# Reading a nanobody interface, edit by edit

Our starting design is a nanobody (VHH) of 122 residues, modelled against a DUF1659 domain-containing protein from Desulfitobacterium hafniense.

Target sequence: MTVISTPLVTEMILRYQTGMVNGSPVIRQKSISWLKTDTADEDIYEVAVALFELLDYPLISVTRNNRFELIEE

Starting nanobody: QVQLQESGGGLVQAGGSLRLSCAVSGSIDGILAMGWYRQAPGKQREFVASIIFGDDRNYRDSVKGRFTISRDNAKNTVYLQMNSLKPEDTAVYYCNAKVLSGGPIARLENYWGQGTQVTVSS

A model of the two together, with the target as the first chain:
């Protein structure tokens, strides 16, 4: 039995700071879920940095999630 | 490809109001953020306001409470309502769209309009 892994979804998850409340940062999270599944990590990171470069919000983190379907061949 | 067309600039007295419009056409599905920027003669272009992911709005501190950014998805138009205008708001105002390309390599593309002059007299 041979099982192959088929890419379905690649998304980036962006966490960014929108403010402060009582000395604690207010963090928002958004995802972009229509990325090409073969997108390089460097390209994902560059998009995130470029997006936030002009938006006046500190970018906290960039996360990549990949989802696969397992299929018997 | 995205095309942006600003309108609504002009001459206004201090304390007055203007509404800028930015009509968006072309391939709009990949737009991650829209915003307004301005540039006065001899100065660097500066951030004014943005809508990111269609809902988070951000403003330069000096315009907060006076300016409002909004989007009409049915008309594919972004607005900047400018109230309580001051002479220091005088600049060319540019609409910007940040678009994730749909090609084999993901990258962020910036699209700019031609700009619309806003002049605030004292």
């Amino acid at each position: 039995m041979t099982v192959i892994s088929t890419p379905l979804v690649t998304e980036m998850i962006l966490r960014y700071q929108t403010g402060m409340v009582n000395g604690s940062p207010v963090i928002r999270q958004k995802s972009i879920s229509w990325l090409k599944t073969d997108t390089a990590d460097e390209d994902i990171y560059e998009v995130a940095v470029a997006l936030f470069e002009l938006l006046d919000y500190p970018l906290i983190s960039v996360t990549r999630n990949n989802r696969f379907e397992l299929i018997e061949e | 490809q995205v095309q942006l067309q600003e309108s609504g600039g002009g001459l206004v007295q201090a304390g007055g109001s203007l509404r800028l419009s930015c009509a968006v056409s072309g391939s709009i599905d990949g737009i991650l953020a829209m915003g307004w920027y301005r540039q006065a003669p001899g100065k660097q272009r500066e951030f004014v306001a943005s809508i990111i992911f269609g809902d988070d709005r951000n403003y330069r501190d000096s315009v907060k409470g006076r300016f409002t950014i909004s989007r009409d998805n049915a008309k594919n138009t972004v607005y900047l309502q400018m109230n309580s205008l001051k002479p220091e708001d005088t600049a060319v105002y540019y609409c910007n769209a940040k678009v994730l390309s749909g090609g084999p390599i993901a990258r962020l593309e910036n699209y700019w309009g031609q700009g619309t002059q806003v002049t605030v007299s004292s």

Every structure and every effect on binding described here is predicted by computation, not measured. Residues are numbered sequentially along each chain, not by an antibody scheme.

All three binding loops meet the target. In CDR1, Leu32 lies against target Ile32, Trp34 and Leu51. CDR2 combines hydrophobic packing with salt bridges, from its Asp55 to target Lys30 and its Asp56 to target Arg28. CDR3 follows a target helix from Asp43 to Leu54.

## Round 1

Binder Leu32 touches target Ile32, Trp34 and Leu51, while binder Leu108 rests on target Ala50 and Leu51. What happens with L32D and L108V?

Result: The design ranks far lower than the start, which remains the current lead. The calculation cannot place it reliably on the target. Putting a charge among hydrophobic side chains is a plausible cost, but shortening position 108 may matter too.

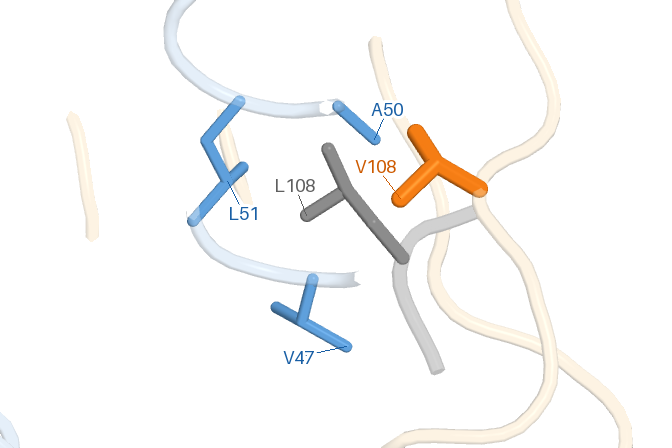
L108V beside target Val47, Ala50 and Leu51, with the old side chain gray, the new one orange and the target's residues blue. Here and below, any dashes link polar atoms that lie close in one sampled model; the text goes by what most predictions agree on, which may be fewer bonds.

## Round 2

Binder Ala33 grazes target Leu51, and binder Leu100 sits against target Trp34 and Val47. How do A33G and L100I fare?

Result: Computed binding goes down, and both edits are dropped. No dependable arrangement of the complex emerges, so contacts offer no explanation. Glycine may loosen CDR1, or isoleucine's branch near the backbone may fit poorly.

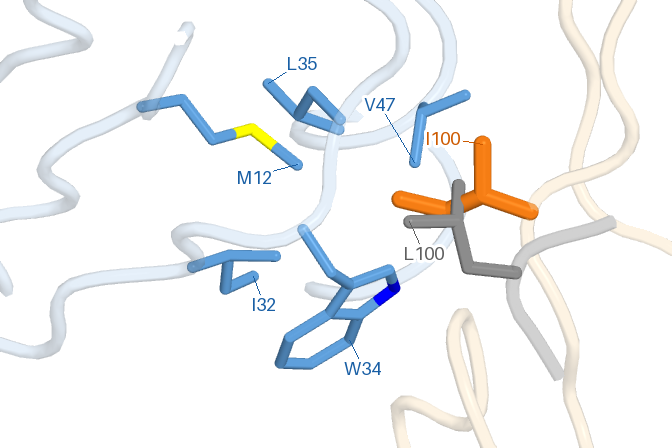
L100I among target Met12, Ile32, Trp34, Leu35 and Val47.

## Round 3

In CDR3, Gly102 only brushes target Lys36, and Ala106 just reaches target Thr39, Asp43 and Val47. What follows from G102Q and A106L?

Result: The calculation favors the pair, and this becomes the current lead. Binder Gln102 lies along target residues 34 to 36, hydrogen bonding to the backbone of Trp34 and Lys36. Binder Leu106 nestles among target Leu35, Thr39, Asp43, Ile44 and Val47. Binder Gly103 gains a backbone hydrogen bond to target Lys36, though binder Asp55 loses its salt bridge. Filling underused space probably helps, but we cannot divide the credit.

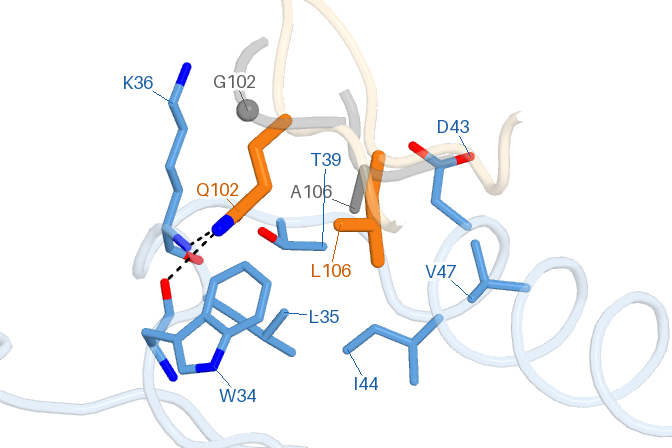
A106L and G102Q with target Trp34, Leu35, Lys36, Thr39, Asp43, Ile44 and Val47.

## Round 4

Binder Ile52 contacts target Leu51, Phe52, Leu55 and Tyr57, while binder Ile105 now skims target Asp43. Where do I52L and I105Y take us?

Result: The design is superior by the score, and both edits carry forward. Binder Leu52 keeps those partners and adds target Tyr16, whereas binder Tyr105 remains peripheral. The nanobody's framework Tyr37 gains a hydrogen bond to the backbone of target Leu54, and binder Gly103 loses its bond. Leucine's different branching may seat CDR2 better, although neither edit is tested alone.

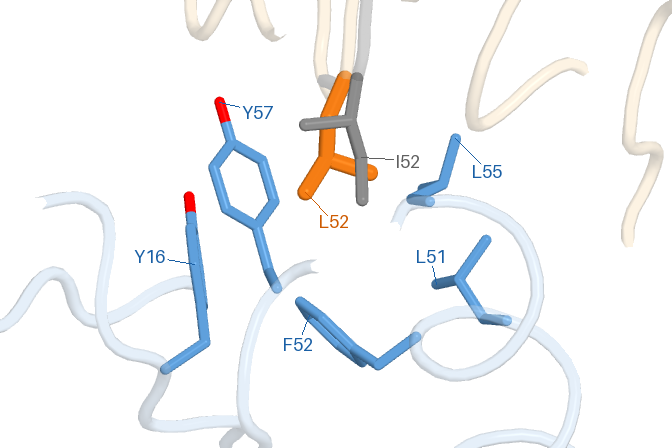
I52L with target Tyr16, Leu51, Phe52, Leu55 and Tyr57.

## Round 5

Binder Phe53 leans on target Tyr16, Lys30 and Ile32, and binder Arg57 makes a backbone hydrogen bond to target Tyr57. What do F53D and R57T do?

Result: The ranking is about the same, so the current lead stays. Binder Asp53 forms a salt bridge with target Lys30, and binder Thr57 preserves the backbone bond. The new charge pair may offset packing lost here and at binder Leu52 and Leu100.

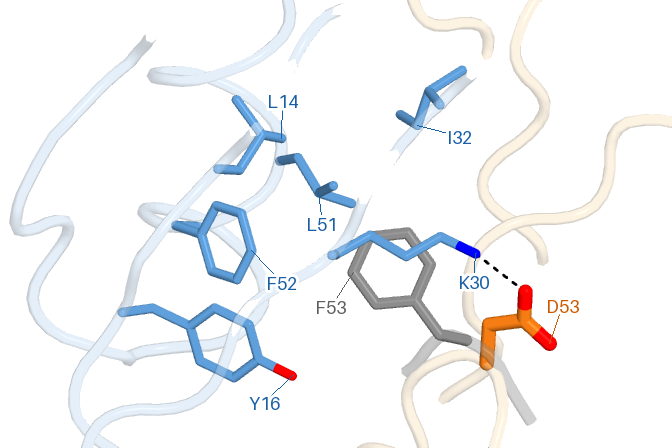
F53D near target Tyr16, Lys30, Ile32 and Leu51.

## Round 6

Binder Ala33 now rests against target Leu55. Does adding a hydroxyl through A33S matter?

Result: Computed binding hardly moves, and the edit is not kept. Binder Ser33 only grazes target Leu51, while binder Tyr37 and Asn58 lose hydrogen bonds to the target backbone. These losses do not explain the level outcome.

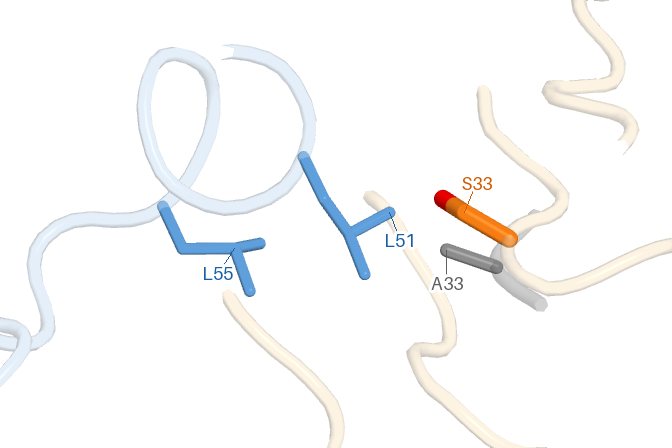
A33S beside target Leu51 and Leu55.

## Round 7

Binder Gln102 bonds to the backbone of target Trp34 and Lys36, and binder Leu108 covers target Val47, Ala50 and Leu51. What should we expect from Q102K with L108V?

Result: The pair is strongly disfavored by the calculation and is discarded. Binder Lys102 finds no lasting partner, while binder Val108 retains leucine's neighbors. Lost hydrogen bonds and a positive charge near target Lys36 could be responsible. Yet L108V also accompanies the steep fall in round 1, so valine may fit less well despite touching the same residues.

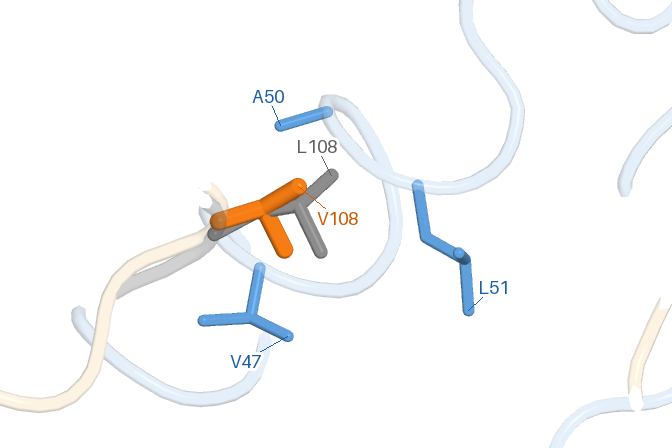
L108V against target Val47, Ala50 and Leu51.

## Round 8

Binder Asp56 hydrogen bonds to target Tyr16 and pairs with target Arg28. Binder Leu106 occupies the patch around target Leu35, Ile44 and Val47. How do the aromatic edits D56Y and L106F compare?

Result: They rank lower, leaving the current lead in place. Binder Tyr56 touches target Tyr16, Arg28 and Tyr57 without the hydrogen bond or salt bridge. Binder Phe106 keeps leucine's partners, but binder Tyr37 and Asn58 lose bonds to the target backbone. Ring packing probably fails to repay the missing polar interactions.

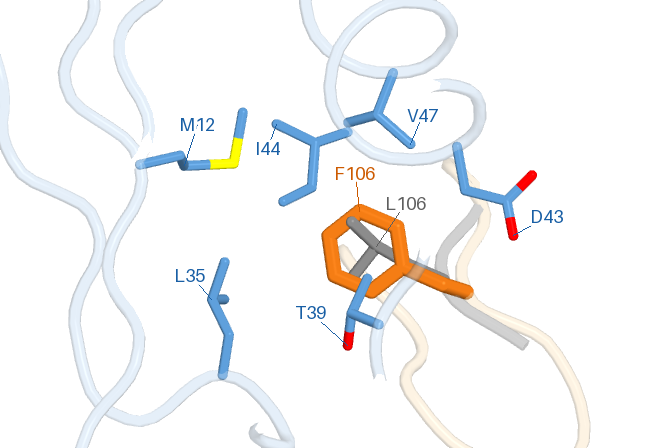
L106F among target Leu35, Thr39, Asp43, Ile44 and Val47.

## Round 9

Binder Phe53 meets target Tyr16, Lys30 and Ile32, and binder Gln102 follows the target loop from Trp34 to Lys36. What comes of F53Y and Q102D?

Result: This design is inferior by the score and is set aside. Binder Tyr53 makes only glancing contact with target Lys30. Binder Asp102 hydrogen bonds to target Lys36 and Thr39 but leaves Trp34 and Leu35. Aspartate may be too short to span the loop, though reduced packing in CDR2 could also contribute.

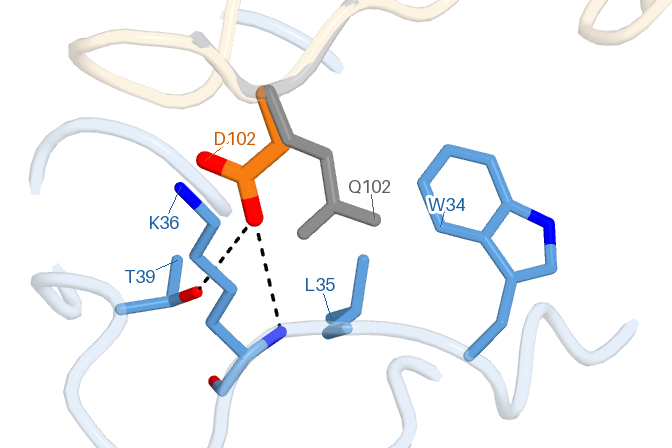
Q102D alongside target Trp34, Leu35, Lys36 and Thr39.

## Round 10

Binder Asp56 engages target Tyr16, Arg28 and Tyr57, and binder Leu108 lies on target Val47, Ala50 and Leu51. What if both grow, through D56W and L108F?

Result: Computed binding goes down sharply, and neither edit survives. Binder Trp56 still hydrogen bonds to target Tyr16 and reaches target Thr18, but has no salt bridge. Binder Phe108 extends to target Leu54, whose backbone loses its bond to binder Tyr37. Lost charge pairing, crowding at the helix, or both may outweigh the broader contact.

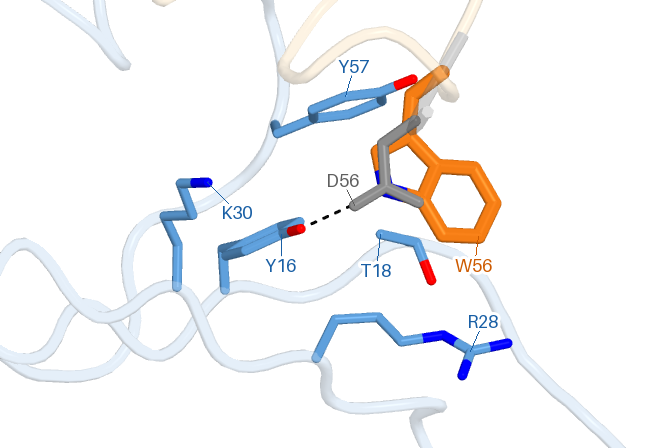
D56W with target Tyr16, Thr18, Arg28, Lys30 and Tyr57.

## Round 11

Binder Lys98 stretches across target Leu51, Leu54 and Leu55. What happens when K98G removes its side chain?

Result: Computed binding goes up, giving a new current lead. Binder Gly98 scarcely reaches target Leu54, and binder Leu32 and Leu52 lose some packing. However, binder Tyr37 gains a hydrogen bond to the backbone of target Glu53, and binder Ser50 to that of target Leu55. This edit stands alone, so it earns the credit. Removing a long, charged side chain from among leucines probably lets the helix settle against the nanobody.

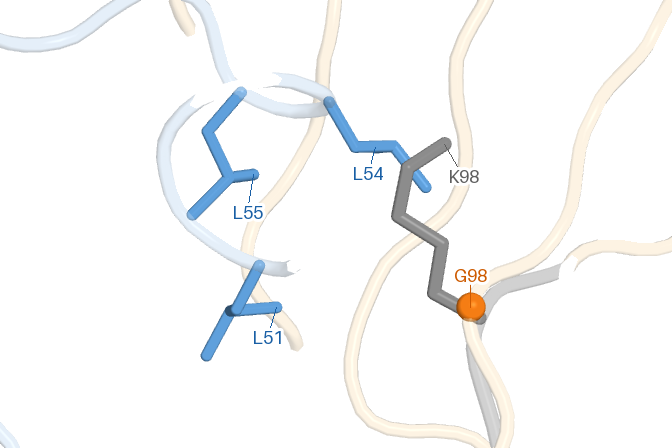
K98G facing target Leu51, Leu54 and Leu55.

## Round 12

Binder Ala33 still touches target Leu55. How does A33S behave with glycine at binder position 98?

Result: The calculation has no clear preference, and alanine stays. Serine keeps the contact with target Leu55. Binder Leu32 and Asn110 gain packing while binder Tyr37 loses its bond to target Glu53, changes that may roughly cancel.

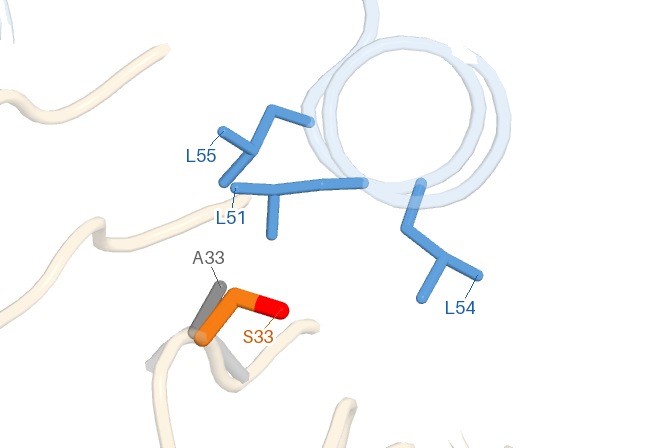
A33S near target Leu51, Leu54 and Leu55.

## Round 13

Binder Leu32 now rests on target Leu51, and binder Tyr105 brushes target Asp43. What is the effect of L32F and Y105W?

Result: The pair ranks lower and is not adopted. Binder Phe32 reaches target Lys30, Ile32 and Leu51, and binder Trp105 lies against target Asp43. Elsewhere, binder Asp55 loses a salt bridge to target Arg28, and binder Tyr37 and Asn96 give up contacts with the helix. The added bulk may shift the nanobody at their expense.

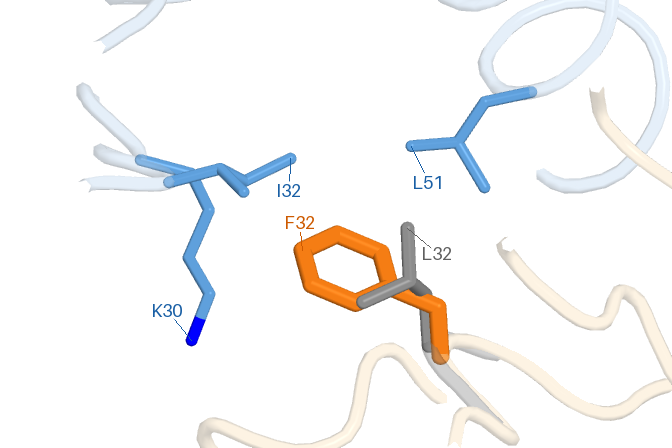
L32F beside target Lys30, Ile32 and Leu51.

## Round 14

Binder Ala33 meets target Leu55, whereas binder Gly54 has no consistent partner. What does combining A33S with G54E do?

Result: Computed binding is essentially unchanged, and the current lead holds. Binder Ser33 stays on target Leu55, and binder Glu54 remains unengaged. Serine is probably small enough to stand in for alanine, while glutamate seems to lie outside the interface.

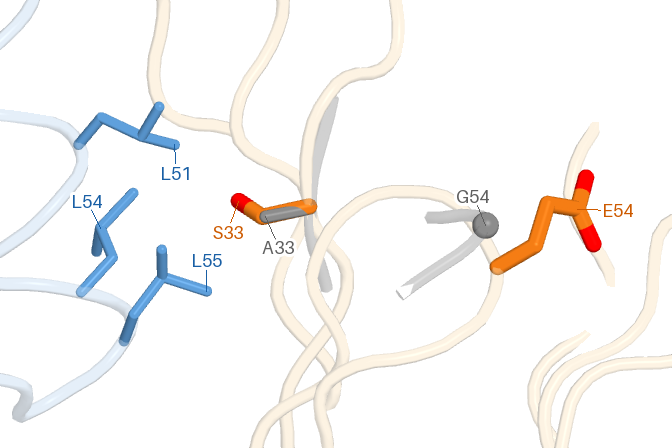
A33S and G54E, shown with target Leu51, Leu54 and Leu55.

## Round 15

Binder Phe53 now engages target Lys30 through a backbone hydrogen bond. How does F53D fare alone?

Result: It ranks about level, so phenylalanine is retained. A salt bridge to target Lys30 replaces the hydrogen bond. As in round 5, the charge pair brings no net gain, perhaps because both charges must shed water to form it.

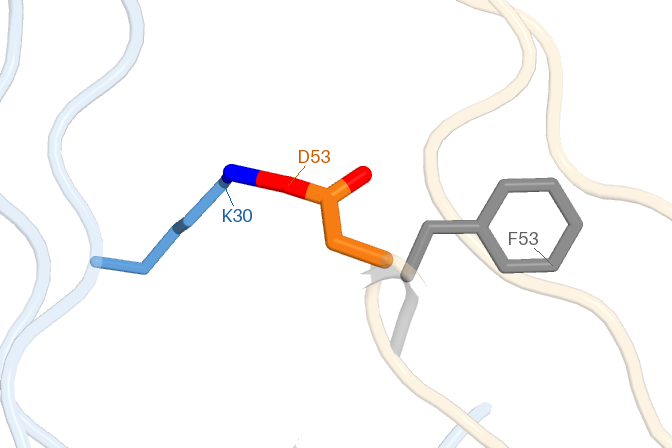
F53D next to target Lys30.

## Round 16

Binder Asn58 hydrogen bonds to the backbone of target Leu55 and Asp56. Binder Leu106 contacts target Leu35, Thr39, Asp43, Ile44 and Val47. Where do N58R and L106A rank?

Result: They are disfavored by the calculation, and both are dropped. Binder Arg58 gains a salt bridge with target Asp56 but loses the bond to target Leu55, as does binder Ser50. Binder Ala106 only skims its patch. Vacating that hydrophobic space is a likely cost, though arginine may share the blame.

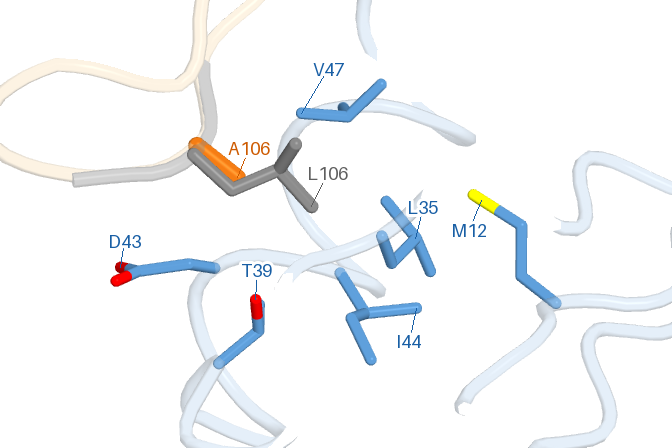
L106A among target Leu35, Thr39, Asp43, Ile44 and Val47.

## Round 17

Binder Arg57 has a backbone hydrogen bond to target Tyr57. What does R57T do by itself?

Result: The two designs are comparable by the score, and arginine stays. Threonine makes the same bond, which suggests that this position contributes mainly through its backbone.

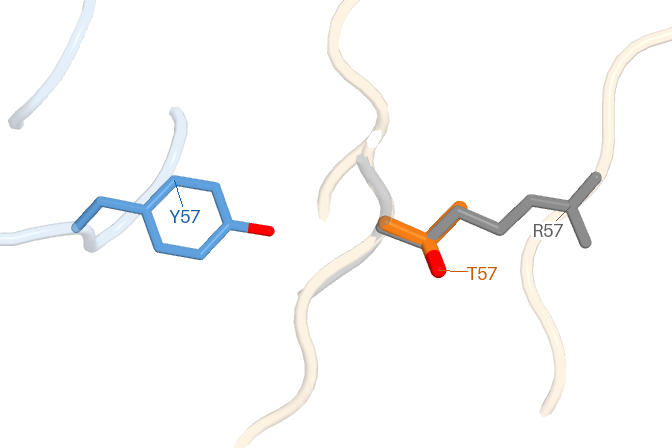
R57T beside target Tyr57.

## Round 18

Binder Gly103 lightly touches target Lys36, as binder Asn110 does target Leu54. What follows from G103L and N110R?

Result: The ranking barely changes, and neither edit carries forward. Both new side chains make fuller contact with those partners, while binder Phe53 loses its backbone bond to target Lys30. The added packing may be too exposed to count for much.

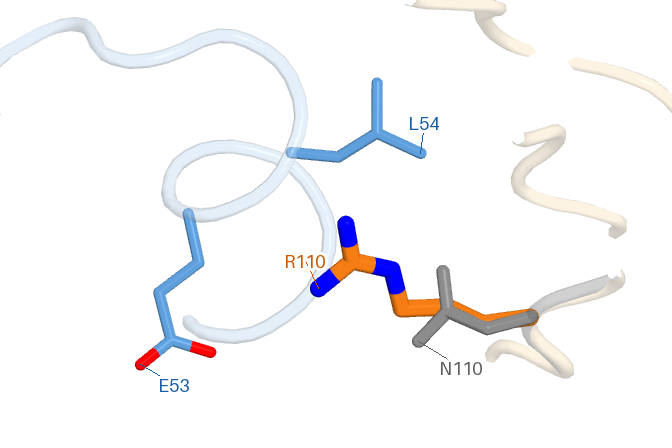
N110R near target Glu53 and Leu54.

## Round 19

Binder Gly54 makes no persistent contact with the target. What does G54E do alone?

Result: Computed binding stays about where it is, and the current lead stands. Glutamate finds no stable partner either, and nearby contacts trade some hydrogen bonding for packing. With round 14, this suggests that the position tolerates glutamate without benefiting.

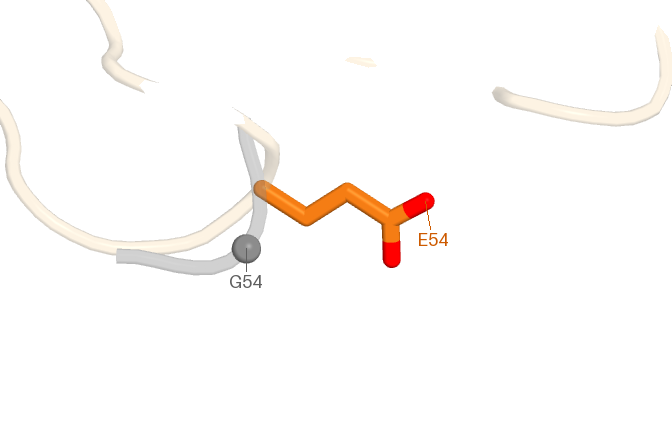
G54E, with no target residue close enough to be drawn.

## What this target wants from a binder

The best design is the one from round 11. It carries I52L, K98G, G102Q, I105Y and A106L, ranks far higher than the start, and has a confidently predicted interface.

Final sequence: QVQLQESGGGLVQAGGSLRLSCAVSGSIDGILAMGWYRQAPGKQREFVASILFGDDRNYRDSVKGRFTISRDNAKNTVYLQMNSLKPEDTAVYYCNAGVLSQGPYLRLENYWGQGTQVTVSS

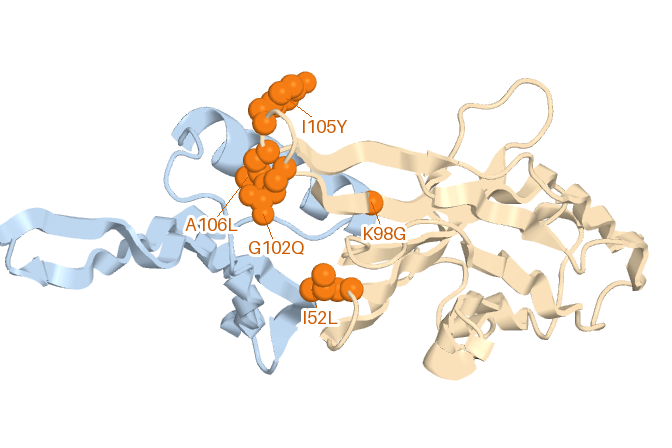
The whole final complex, with the target pale blue, the binder pale orange and side chains that differ from the start as orange spheres.

The predictions favor moderately sized hydrophobic side chains along the target helix: binder Leu106 by target Ile44 and Val47, binder Leu108 and Leu32 on target Leu51, and binder Leu52 on target Leu55. They also favor glycine over lysine at binder position 98, the only gain traced to a single edit.

Around this hydrophobic center, the favored design hydrogen bonds to the target backbone, using binder Tyr37, Ser50 and Asn58 near the helix end and binder Gln102 at the target's Trp34 to Lys36 loop. The binder's acidic Asp55 and Asp56 complement the basic patch of target Arg28 and Lys30. The edits A33S, F53D, G54E and R57T make little predicted difference.

The calculations argue against designs that put aspartate or phenylalanine at binder position 32, swap binder Asp56 for a ring, or replace binder Gln102, Leu106 or Leu108 with the alternatives tried. A33G with L100I is also disfavored. All these warnings come from paired edits, so individual blame remains uncertain. Overall, the predictions favor a close fit that preserves hydrogen bonds and charge pairs over simply touching more of the target.